Q: The target is Plasmid-related protein, with this sequence: MIEDKFMEIEDFDESSSERIVIAKLDVEKVFHYTGIQFFNEDVYLTPGLVKHIKRRHDGIWEIYKTEISNSILNPDYIGVNPKHDNSIEIYKRLDNVILIAITSKEDAGVIISSIYELDNAEHKITKRLNSGRIQEFD

The starting minibinder is: QLPFLSPRQQELLARYEELRRNMTPRPRFAQRIYQLARAMWRQQQQQQGGGEEGEEDDEQDDDRIDELYAQAQARLQQ

A: All the structures and binding outcomes here are computed by a model, and none is measured.

Q: What does the binder substitution Y16H do?

A: In helix 1, Tyr16 lies against the target's Phe31, Gln37, Phe38 and Phe39 and hydrogen-bonds to the Phe38 backbone. Predicted binding is about the same. Histidine keeps only Phe31 and Gln37, but new contacts from binder helix 2 may compensate. The starting design remains the template, the best so far, on which each variant is built.

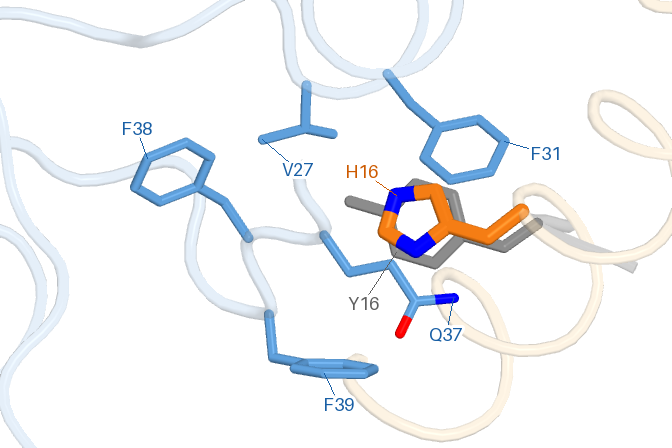
Y16H near target Phe31, Gln37, Phe38 and Phe39, with the old side chain gray, the new one orange and target residues blue. Dashes in these pictures mark polar contacts in a single prediction; the text goes by what most predictions agree on, which may be fewer bonds.

Q: And R20T, a turn further along?

A: Arg20 rests on the target's Phe31. The substitution is predicted to weaken binding and is dropped. Threonine makes no lasting contact, probably because it is too short, and other helix 1 contacts are lost too.

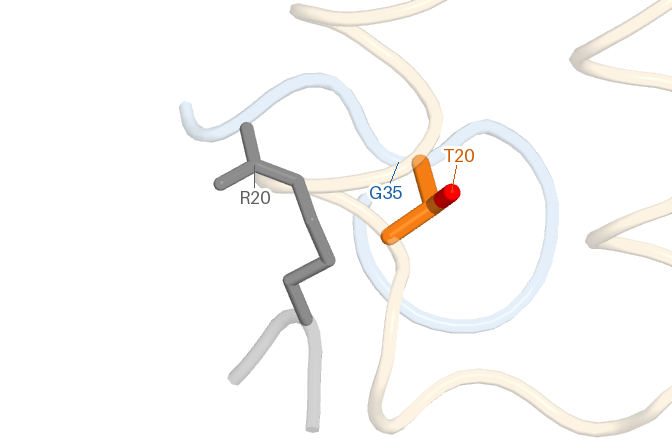
R20T near target Gly35, with the old binder overlaid on the new pose.

Q: What about D63E in helix 3?

A: Asp63 forms a salt bridge with the target's Lys124. Predicted affinity rises, and this variant becomes the template. Glu63 has no stable partner, so its own contacts don't explain the gain. Elsewhere, binder Pro27 and Gln31 reach target His32, Thr34 and Gly35, though they also do so with Y16H.

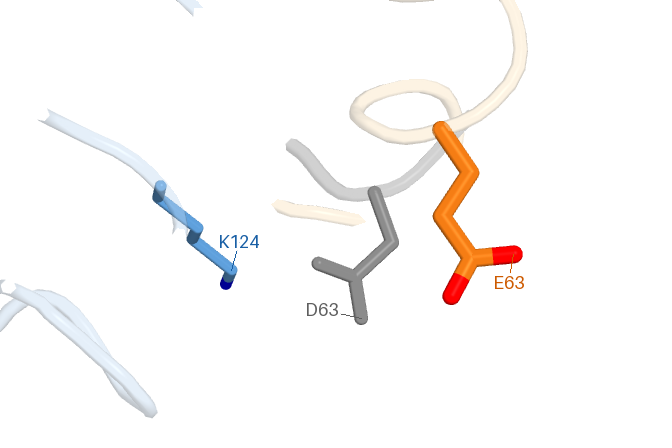
D63E beside target Lys124.

Q: How does Q9Y fare?

A: Gln9, in helix 1, sits against the target's Phe39 in this template. Predicted binding is weaker, so glutamine stays. Tyrosine only grazes Phe39, and binder Tyr16 loses its hydrogen bond to the target backbone. The bulky ring may fit poorly here.

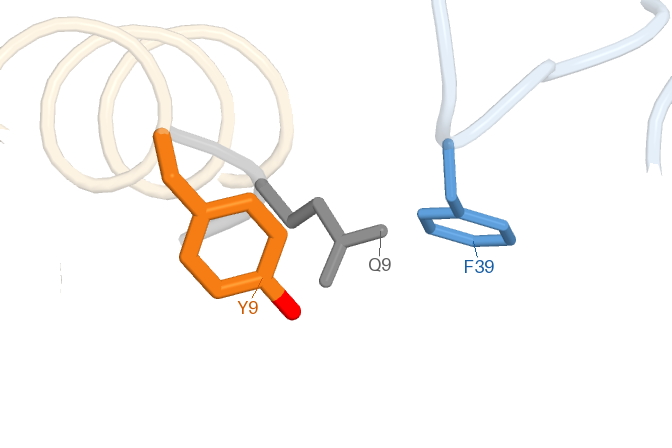
Q9Y beside target Phe39, with the old binder overlaid on the new pose.

Q: And Q9E, at the same position?

A: This replaces the same glutamine on the target's Phe39. It is predicted to strengthen binding and joins the template. Glutamate, close to glutamine in shape, preserves that contact, while binder Gln31 and Tyr34 gain hydrogen bonds to the backbones of target Phe31 and Arg133, respectively. The benefit may come from a better seated helix 2.

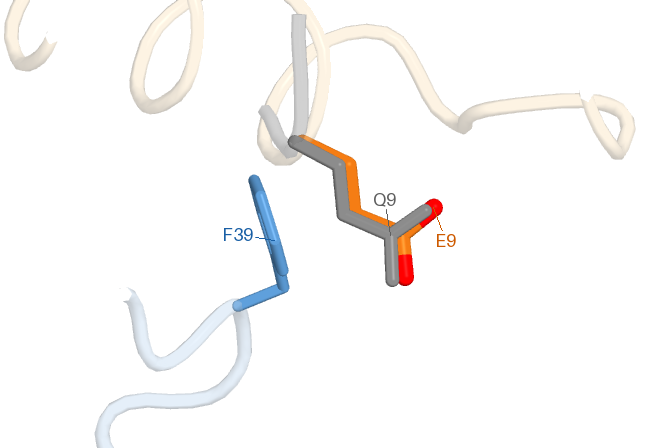
Q9E beside target Phe39.

Q: What happens with E55F?

A: Glu55, in the loop before helix 3, has no steady partner on the target. Predicted affinity falls, and the variant is set aside. Phenylalanine reaches target Gly48, Leu49 and Ser113, but the hydrogen bonds just gained by binder Gln31 and Tyr34 disappear. Engaging this patch may unsettle helix 2.

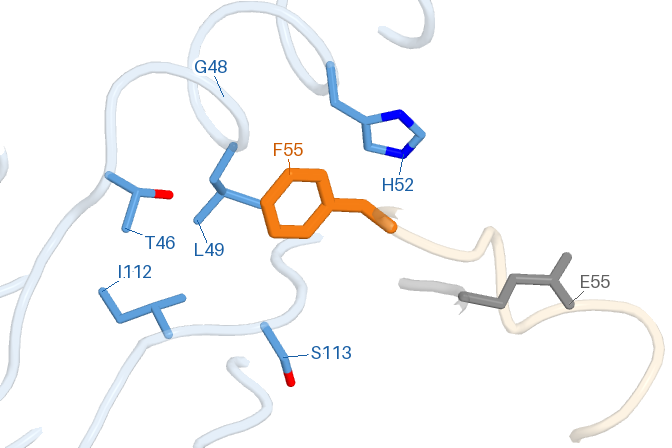
E55F near target Gly48, Leu49 and Ser113, with the old binder overlaid on the new pose.

Q: What does D61E do?

A: Asp61, in helix 3, lies against the target's Lys83 and forms a salt bridge with it. Predicted binding is much weaker, so aspartate stays. Glutamate keeps the bridge but loses the packing, and the binder shifts, giving up helix 1 contacts with target Glu28, Phe38 and Phe39. One extra methylene seems enough to upset the spacing.

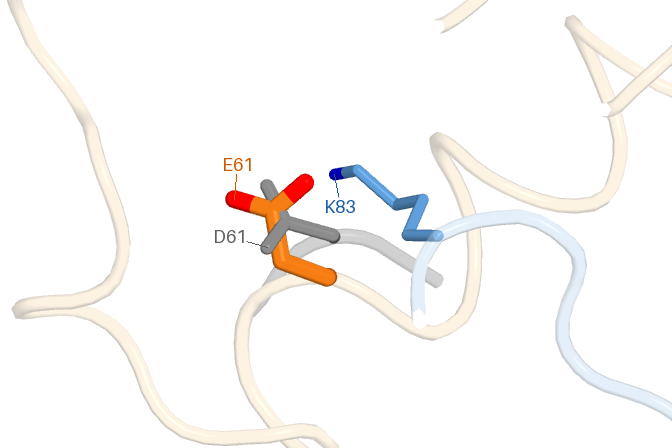
D61E beside target Lys83.

Q: How about A37P in helix 2?

A: Ala37 just brushes the target's Pro82. The substitution is predicted to weaken binding and isn't kept. Proline touches Pro82 just as lightly, while helix 2 gains contacts and helix 1 loses some. Lacking a backbone NH, proline may distort its helix and change how the two sit.

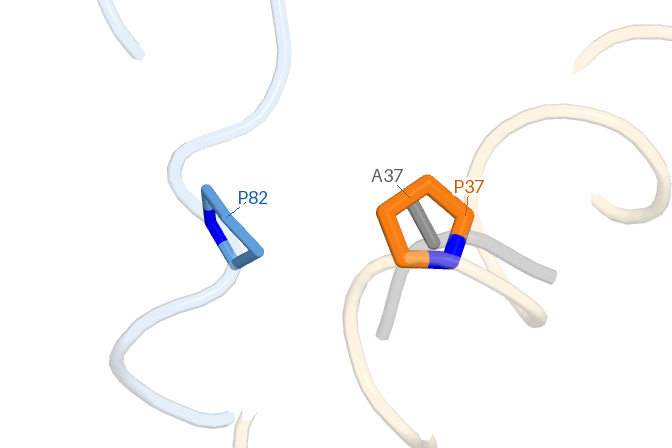
A37P beside target Pro82.

Q: And P27E, earlier in that helix?

A: Pro27 leans on the target's His32. Predicted binding is stronger, making this the new template. Glutamate maintains the contact and adds a hydrogen bond to His32, which proline's side chain cannot make. That bond is the likely reason.

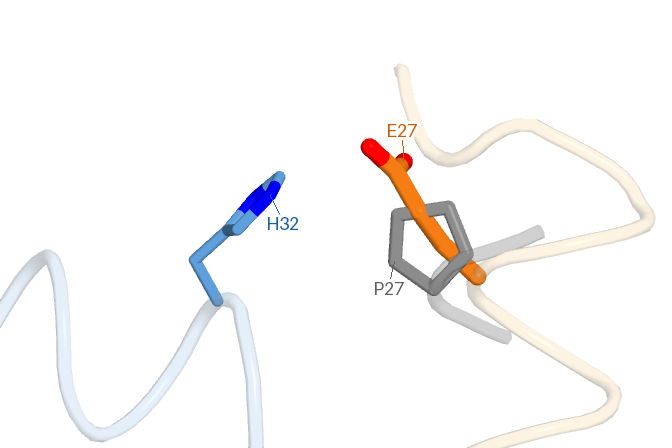
P27E beside target His32.

Q: What comes of Y69F?

A: Tyr69, in helix 3, lies against target Pro82 and Arg133 and hydrogen-bonds to the Val80 backbone. Predicted affinity hardly moves, and the template stands. Phenylalanine loses the bond but keeps both packing contacts, suggesting that the ring matters more than the hydroxyl.

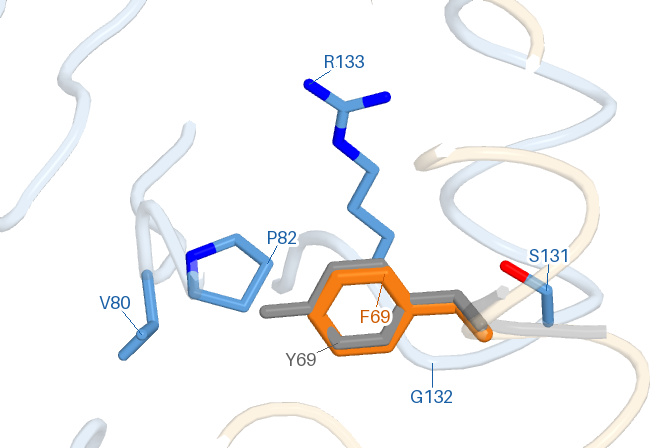
Y69F among target Val80, Pro82 and Arg133.

Q: What about E17Q?

A: Glu17, in helix 1, makes no persistent contact with the target. Predicted binding is essentially unchanged, so glutamate stays. Glutamine makes none either, and the charge here probably matters little.

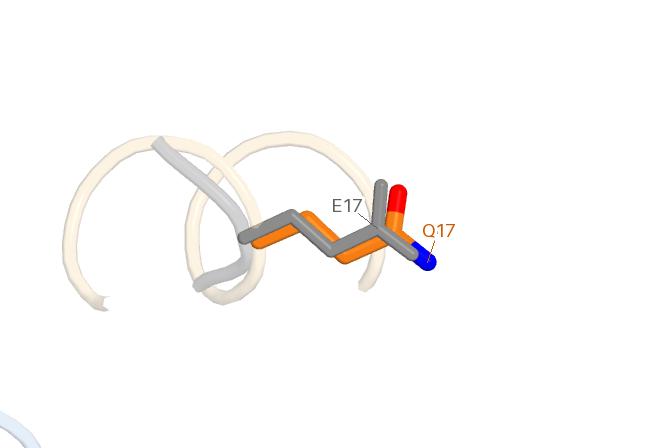
E17Q, with no target residue near enough to draw.

Q: How does D62S turn out?

A: From helix 3, Asp62 forms salt bridges with target Lys124, Arg128 and Arg133. Predicted affinity falls sharply, and the variant is discarded. Serine hydrogen-bonds to both arginines and retains a backbone hydrogen bond to Arg133, but the bridges vanish, as do several contacts of binder Gln31. A neutral hydroxyl apparently cannot replace a negative charge in this basic cluster.

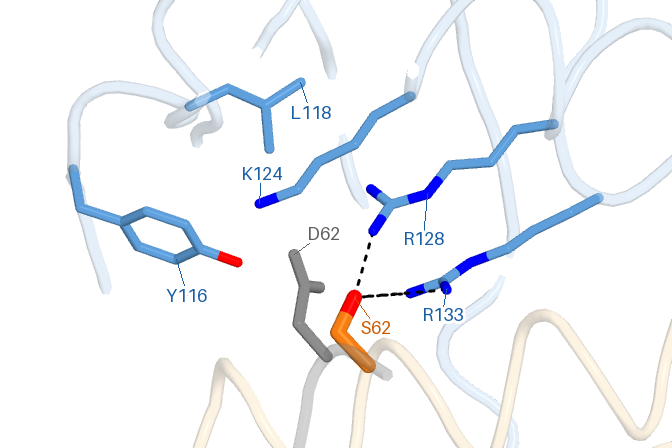
D62S among target Lys124, Arg128 and Arg133.

Q: What does E55F do now that the template carries Glu27?

A: The loop's Glu55 still lacks a steady partner. This time predicted binding is about level, and the template is unchanged. Phenylalanine only skims the target's His52, and helix 2 keeps its contacts. That fits the idea that the earlier cost came from disturbing helix 2.

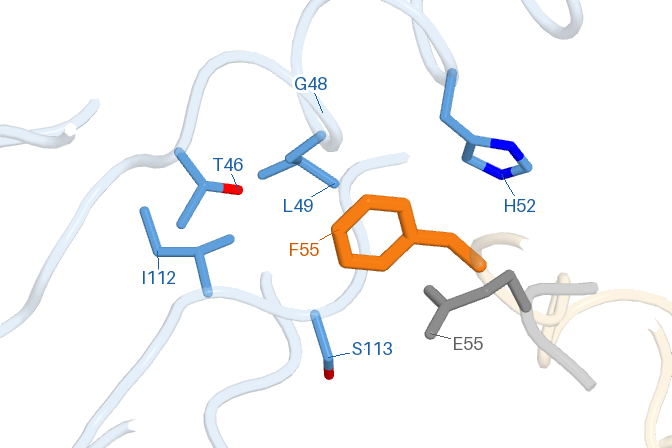
E55F near target Gly48, Leu49, His52 and Ser113.

Q: And D57V in the same loop?

A: In this template, Asp57 lightly touches target His52, Arg56 and Ser114. Predicted affinity holds steady, and valine isn't adopted. It makes no lasting contact, so those glancing touches probably contribute little.

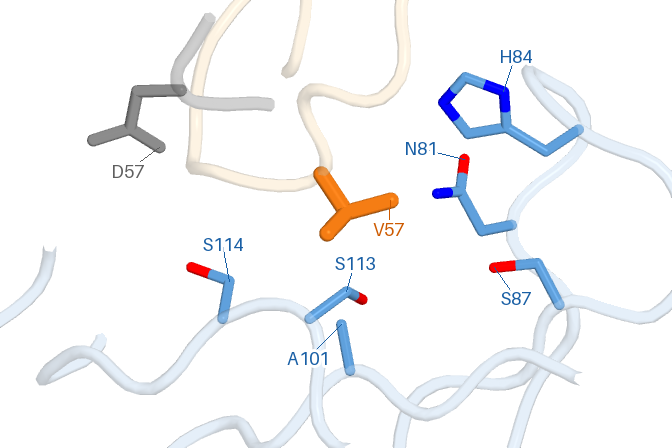
D57V near target His84, Ser113 and Ser114, with the old binder overlaid on the new pose.

Q: What about nearby G54S?

A: Gly54 has no regular contact with the target. Predicted binding is much the same, so glycine stays. Serine finds no partner either, and the salt bridge from binder Arg42 to target Asp85 is lost at no evident cost.

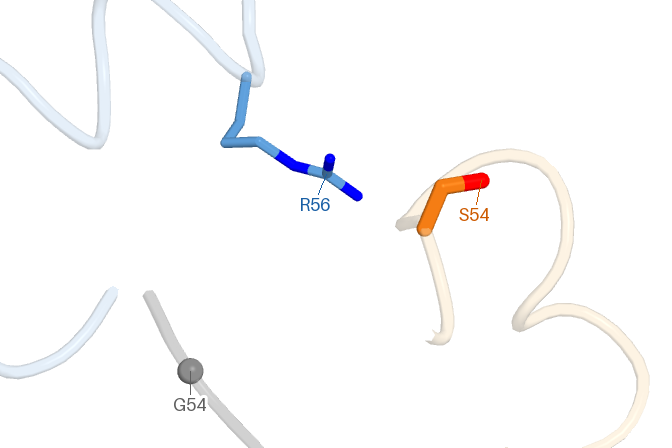
G54S near target Arg56, with the old binder overlaid on the new pose.

Q: How does Q73R fare?

A: Gln73, in helix 3, hydrogen-bonds to the backbone of target Asn130 and rests against Ser131. There is little change in predicted affinity, and the template stands. Arginine keeps only the Ser131 contact, so the hydrogen bond appears dispensable.

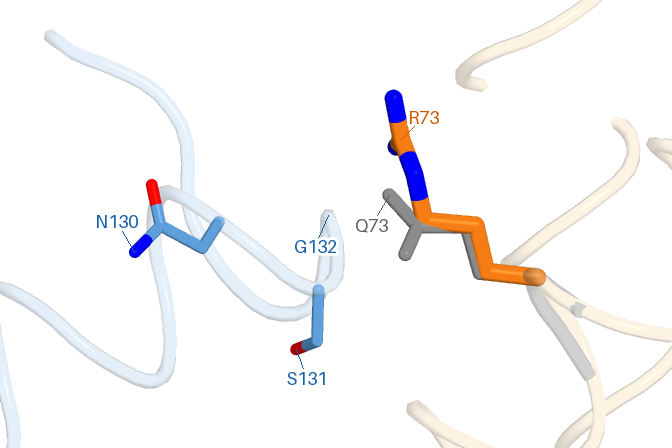
Q73R beside target Asn130, Ser131 and Gly132.

Q: What happens with R38S?

A: Arg38, in helix 2, lies along target Pro82, His84 and Asp85, with a hydrogen bond to the Pro82 backbone and a salt bridge to Asp85. Predicted binding is about the same, and arginine stays. Serine retains only the packing against Pro82. The contacts don't explain why losing so much costs so little.

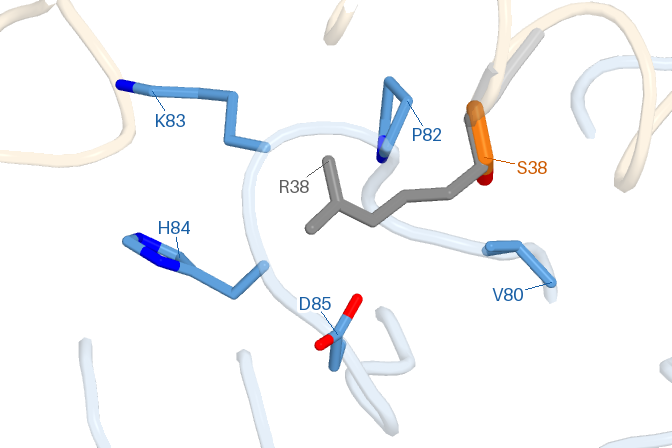
R38S near target Pro82, His84 and Asp85.

Q: And Q73E?

A: Binder Gln73 again starts out touching target Asn130 and Ser131. The substitution is predicted to weaken binding greatly and is dropped. Glutamate scarcely reaches either, and binder Gln31 loses its hydrogen bonds to the target backbone. Since arginine also gives up the Asn130 bond, the likelier causes are the negative charge, the looser Ser131 contact or the changes at helix 2.

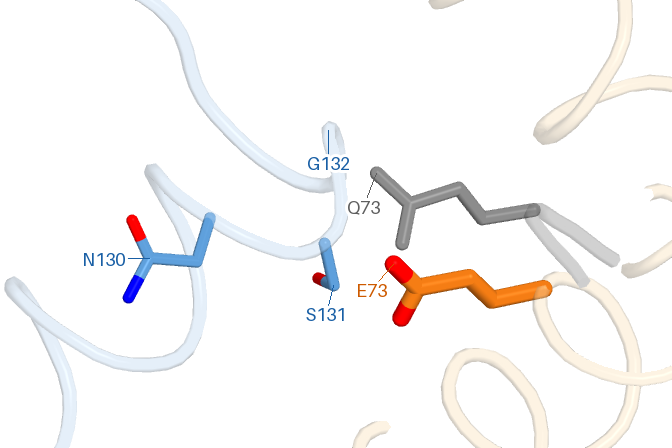
Q73E beside target Asn130, Ser131 and Gly132.

Q: Which design is best overall?

A: It is the template carrying D63E, Q9E and P27E. Its predicted binding is much stronger than the starting design's, and its interface is modelled with confidence. Its sequence is: QLPFLSPREQELLARYEELRRNMTPRERFAQRIYQLARAMWRQQQQQQGGGEEGEEDDEQDDERIDELYAQAQARLQQ

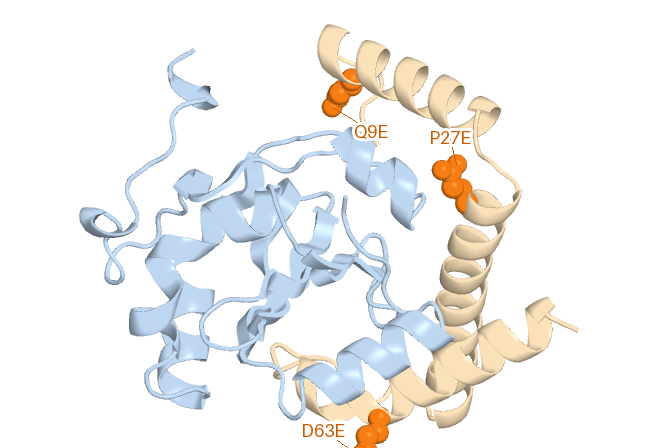
The final complex, with the target pale blue, the binder pale orange and the side chains that differ from the start as orange spheres.

Q: What does this target want from a binder?

A: The predictions favor acidic residues on helix 3 facing the target's basic ones. Binder Asp62 appears to need its charge for target Lys124, Arg128 and Arg133, and binder Asp61 its short reach to target Lys83. Glutamate is favored over aspartate at binder position 63, for unclear reasons, and either tyrosine or phenylalanine serves at 69.

On helix 1, they favor side chains that cover the target's Phe31 and Phe39, including a long Arg20 and a slender Glu9. On helix 2, they favor Glu27 as a hydrogen-bond partner for target His32. Bonds from binder Gln31 and Tyr34 to the target backbone tend to accompany stronger predicted binding, though neither position is varied directly.

In the binder, the predictions argue against tyrosine at 9, threonine at 20, proline at 37, glutamate at 61 or 73 and serine at 62, and they show no gain from the loop substitutions at 54, 55 and 57.